The target is VapC, a bacterial ribonuclease. Its site is a largely helical surface with nonpolar patches, bordered by charged residues and a short loop.

Target sequence: MTGFLLDTNILSELTRAEPDSGVLAFLDDESDDVWLPSVAVYEAEYGLRLLPVGRRRDLLVASYASILATYSQRVLPFDRAAAEWAANLRAHARRVGRHVDLGDVLIAGTARANDLAVATRNVKDFEPLDVDVLNPWDSS

The starting minibinder has 67 residues: MTPKEPAQAAADDFAEALEDFIENTPPDEPVPDGFDFGSPDDDVEISAAEFARHDRRLLRFLRRLLR

Predicted structure:
Amino acid sequence: MTGFLLDTNILSELTRAEPDSGVLAFLDDESDDVWLPSVAVYEAEYGLRLLPVGRRRDLLVASYASILATYSQRVLPFDRAAAEWAANLRAHARRVGRHVDLGDVLIAGTARANDLAVATRNVKDFEPLDVDVLNPWDSS
Amino acid sequence: MTPKEPAQAAADDFAEALEDFIENTPPDEPVPDGFDFGSPDDDVEISAAEFARHDRRLLRFLRRLLR
């Protein structure tokens, strides 16, 4: 497939009062070509469960559920192929002296297994992982 | 008419939660701006009215994608 796998910080941006116009334009322009990694679903679900009980949490839960439902057919699993890619990418990063977060490794592995670029604000965090990257904040 | 019904139902639930928030939260009440799943630096606050205005725009955006 072709397209973009969304890092979790894209989802975070959608919850902000004034989301970056480049991010919004990217999602609108690429609407048929964006995918979500299961890791991002995990991170969002976990983060929402840490919020204090209240109307703000209820609203964020509802907005996230709407986001997830909108993209429900585009959630990609961390499967065997993604795991093999992630292991290879992480081992290479270690051999060249770079530490990488596990979440980024799982996302990059999912992207490589599905022939996708990663859309993220943190391009430098993916540089040692040999995956194509786009920063929608910079594409304005 | 396609399998958009769960997404439409979720958007309707979001709209309901948004109206409940507006009706029951003072418009000048400070609330955190958004939710950063990856960074806990969250001392930036905005008014509840600003937060609700964004969620109205987000809801409109999501509904547009369903068409």

The binder's first helix lies along target R55 to A69, a loop reaches toward target A44 and L48, and the second helix runs from target R16 to T70. All structures and outcomes here are computed, not measured in an assay. Each candidate is compared with the parent sequence, the best design so far, and every swap is in the binder.

According to the prediction, D36F+D55L binds the target better than the starting sequence. Loop residue 36 trades a faint contact with target S12 for faint ones with G47 and L51, while residue 55, in the second helix, stays against target L59. Binder D33 loses its salt bridge to target R16, and binder F35 loses contact with target G47 and a backbone hydrogen bond to S12. Replacing charges near nonpolar surface plausibly outweighs these losses, though neither swap is isolated. This candidate becomes the parent sequence.

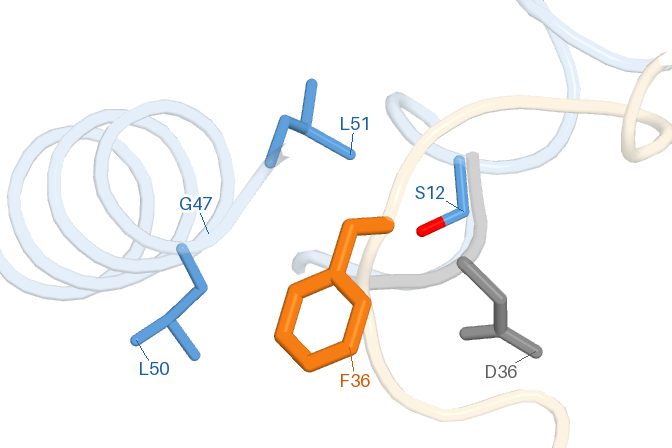
D36F beside target S12, G47, L50 and L51, with the old side chain gray, the new one orange and target residues blue. Here and below, any dashes link polar atoms that lie close in one sampled model; the text goes by what most predictions agree on, which may be fewer bonds.

For H54R, the computed verdict is strongly detrimental. In the second helix, histidine rests against the target loop and hydrogen bonds to the backbone of T15, R16 and A17. Arginine contacts only target T15, and the binder sits differently, suggesting that the longer side chain fits poorly in this setting.

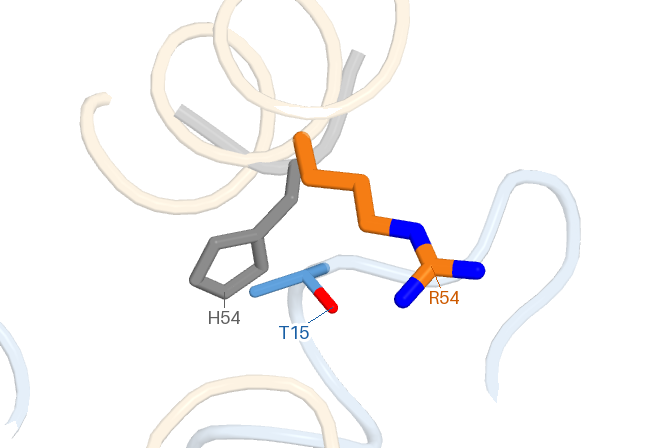
H54R near target T15, with the old binder overlaid on the new pose.

When introduced into this binder, F35Y has no appreciable effect on predicted binding. The loop ring keeps target L48 and L60, loses Y64, and meets T15 through a backbone hydrogen bond. Binder R57 also gains a hydrogen bond to the backbone of target A17. The changes appear to balance, and the swap is not kept.

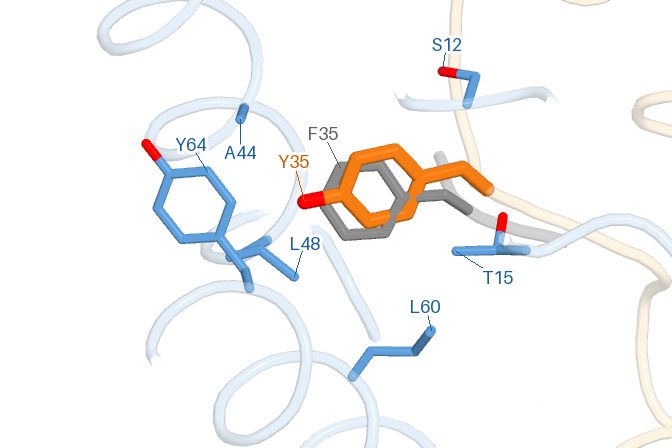
F35Y among target T15, L48, L60 and Y64.

Following A17M+F51Y, modelled binding is reduced. Methionine in the first helix extends its reach from target L59 to D58 and A62. In the second helix, however, residue 51 gives up target R56, L59 and L60 for a hydrogen bond to the backbone of T15. That lost packing is a plausible cause, but the pair leaves it unproven.

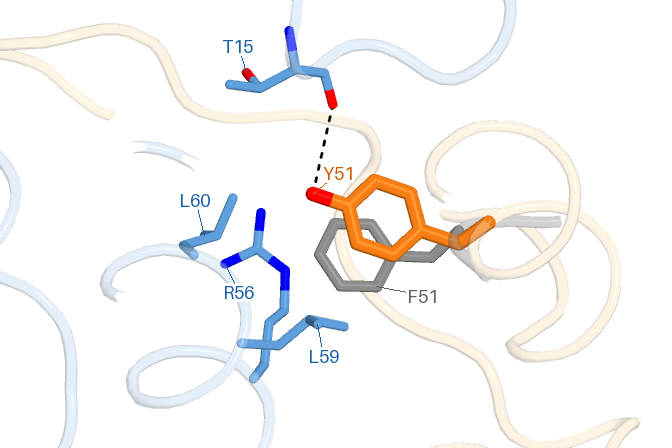
F51Y with target T15, R56, L59 and L60.

As a result of A10Q+F35H, predicted affinity is neither gained nor lost. Glutamine in the first helix keeps target S66 and adds A65 and A69, while histidine leaves target T15, L48, L60 and Y64 for S12. A gain may offset a loss, or both may matter little. The parent sequence stands.

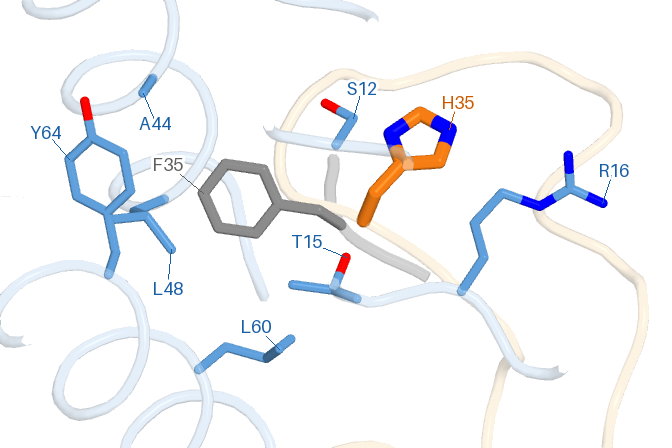
F35H with target S12, T15, L48, L60 and Y64.

Per the model, F36L+L62F probably impairs recognition severely. In the parent sequence, L62 of the second helix fits against target S66, I67 and T70, and binder F36 grazes target G47 and L51. The candidate cannot be placed reliably, so crowding by the new ring and loss of the old one both remain conjectures.

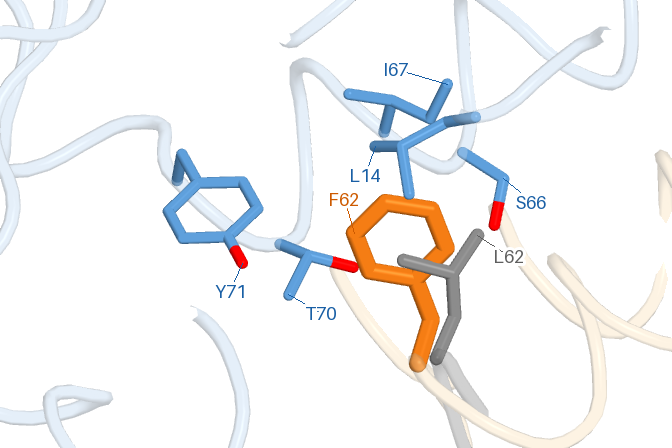
L62F overlaid on the earlier pose, near target S66, I67 and T70.

The S39G candidate is predicted to bind much as the parent sequence does. Neither serine nor glycine at this loop position touches the target consistently. Binder D33 gains a contact with target A17 to no evident benefit, and the swap is set aside.

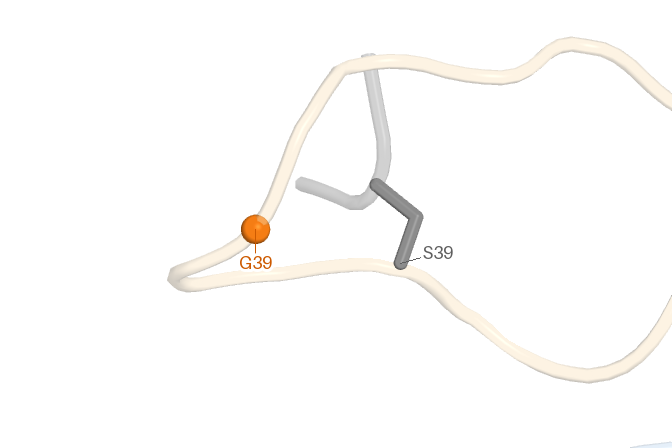
S39G, with no target residue close enough to draw.

The modelled verdict on A7L+S39E is strongly detrimental. Binder A7, early in the first helix, originally sits against target A69, while binder S39 has no lasting partner. Leucine may be too bulky or the added charge unwelcome, but no dependable complex emerges to distinguish them.

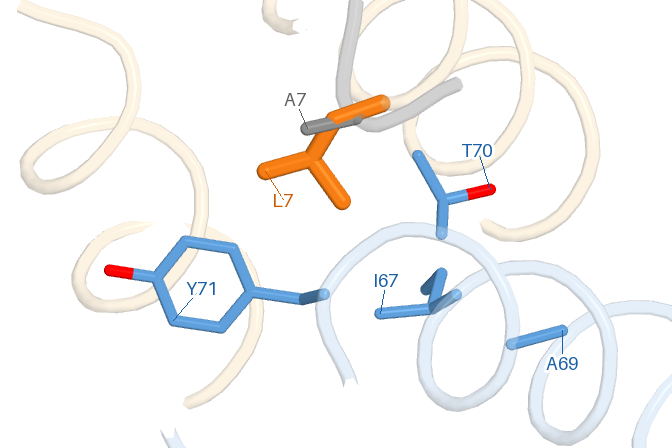
A7L with target I67, A69, T70 and Y71.

Introducing D33K+F61L greatly impairs predicted binding. In the parent sequence, loop residue D33 hydrogen bonds to the backbone of target A17, and F61 in the second helix leans on target L27. The new placement is uncertain, and either the charge reversal or the smaller side chain could be responsible.

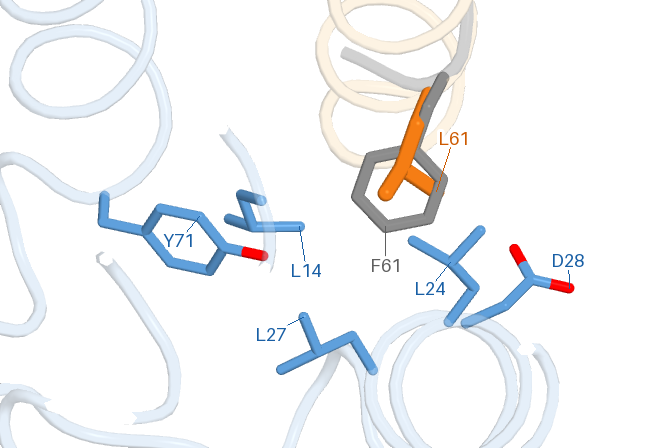
F61L overlaid on the earlier pose, near target L14, L24 and L27.

Following D33G, computed binding is enhanced. Glycine gives up the hydrogen bond to target A17 and only brushes R56. Elsewhere, binder F35 gains target S63 and I67, and binder R57 now bonds to the backbone of target A17. A more flexible loop may let these residues settle. This candidate becomes the parent sequence.

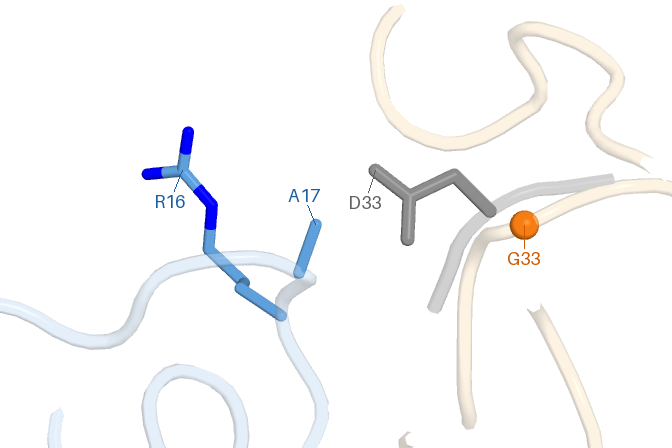
D33G beside target R16 and A17.

As a result of P6R, much predicted affinity is lost. Proline near the start of the first helix scarcely reaches target A69, and the arginine candidate has no well-defined placement. So slight a contact does not explain the loss; proline may instead help shape the helix.

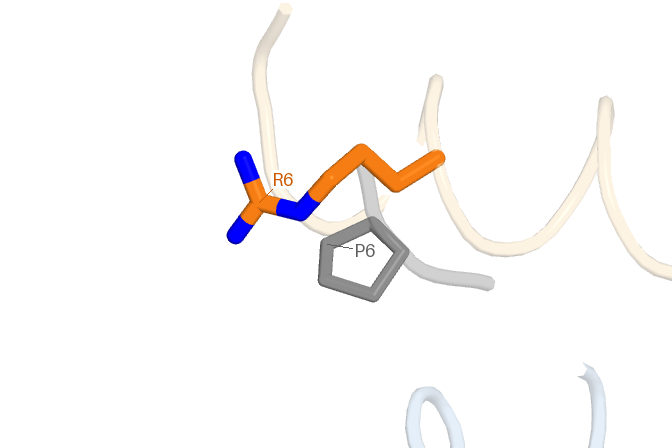
P6R, with no target residue near enough to show.

Per the model, H54R+L55M probably weakens recognition greatly. Residue 54 leaves target R16 and A17 to touch and hydrogen bond with T15, while residue 55 exchanges target L59 for glancing contacts with L48 and Y64. The binder shifts, as it does with H54R alone, so methionine need not be the cause.

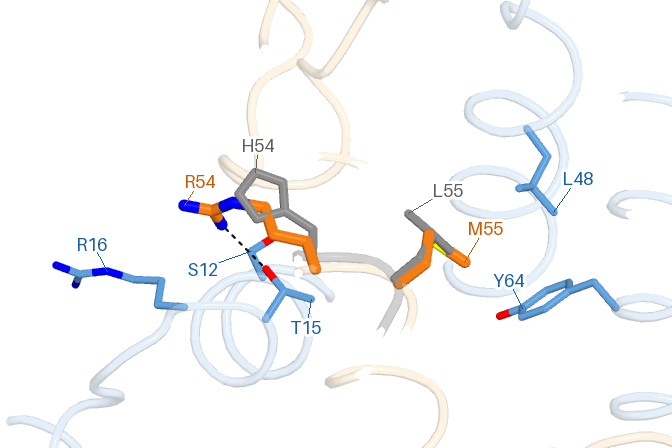
H54R+L55M near target T15, R16, L48 and Y64, with the old binder overlaid on the new pose.

According to the prediction, P6I+R57M binds far worse than the parent sequence. Binder R57, in the second helix, originally lies against target P19 and donates a hydrogen bond to the backbone of target A17, which a methionine side chain cannot do. Yet replacing the proline may suffice, as P6R suggests, and the new complex is too uncertain to interpret.

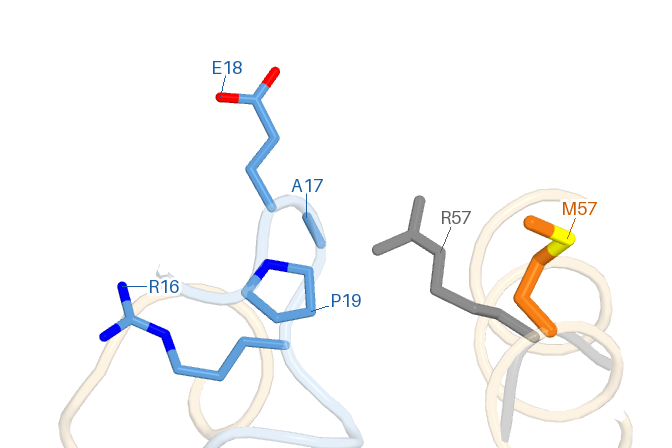
R57M overlaid on the earlier pose, near target R16, A17, E18 and P19.

For D13R+H54R, the computed verdict is beneficial. Residue 13 in the first helix remains at the fringe of target A62, and R54 this time keeps histidine's contacts with target R16 and A17. Binder F35 loses target S63, and binder F37 loses target S12, so the contacts do not explain the gain. Added positive charge may suit this acidic target, but the earlier H54R candidates suggest that any benefit depends on context. Both swaps enter the parent sequence.

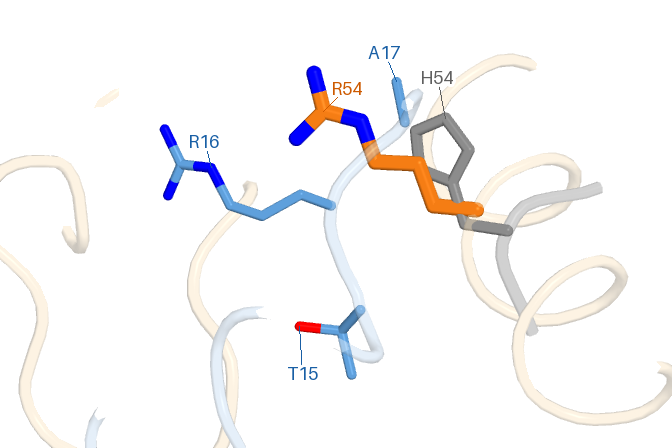
H54R with target T15, R16 and A17.

When introduced into this binder, A11Y sharply impairs modelled binding. This first-helix position trades a marginal contact with target S66 for one with I67. Meanwhile binder F36 loses target A44 and binder L62 loses target T70, suggesting that the large ring disturbs packing elsewhere.

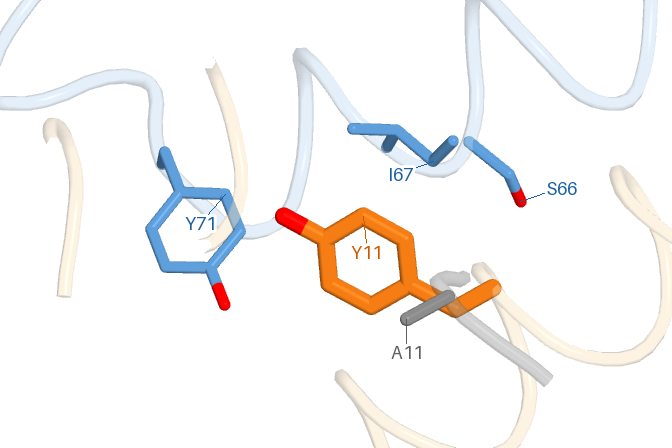
A11Y with target S66, I67 and Y71.

Following F37E, predicted binding is essentially unaltered. The loop phenylalanine covers target T8, L11, A40, E43 and A44, whereas glutamate only skims T8 and S12. Compensation may come from binder S39, which now hydrogen bonds to target R16, and binder L55, which reaches target L60. The swap is not kept.

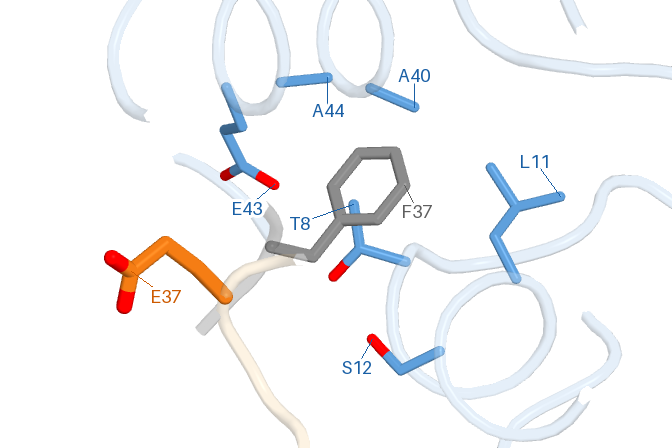
F37E with target T8, L11, S12, A40, E43 and A44.

The best design overall carries D13R+D33G+D36F+H54R+D55L. Its interface is modelled with confidence, and it is predicted to bind far better than the start.

Final sequence: MTPKEPAQAAADRFAEALEDFIENTPPDEPVPGGFFFGSPDDDVEISAAEFARRLRRLLRFLRRLLR

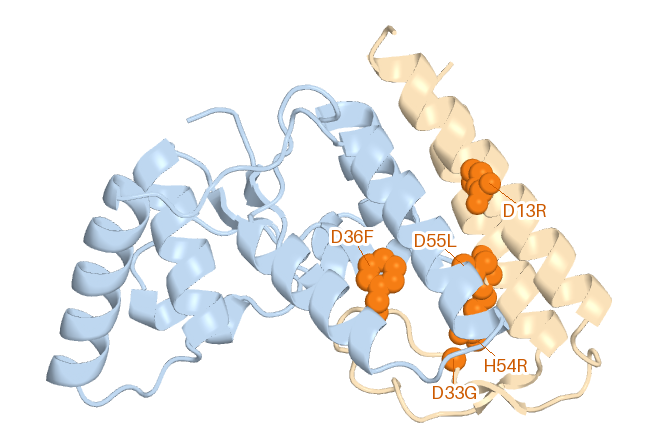
The final complex, with the target pale blue, the binder pale orange and side chains that differ from the start as orange spheres.

The predictions favor a nonpolar center: binder F14, L18, F21, F51 and L55 around target L59, loop residues F35 and F36 against target L60, and binder L58, F61, L62 and L65 across target L14, L27, I67 and T70. Complementary charges line the rim, pairing binder D20, D41, R53 and R64 with target R55, R16, E18 and D28, respectively. In the binder, glycine is favored at 33, and arginine at 54 is favored only alongside R13, while positions 35, 37 and 39 tolerate some change. The predictions argue against replacing binder P6 or placing a large ring at 11 and, less certainly because the swaps come in pairs, against enlarging A7 or L62, shrinking F36 or F61, or altering F51 or R57.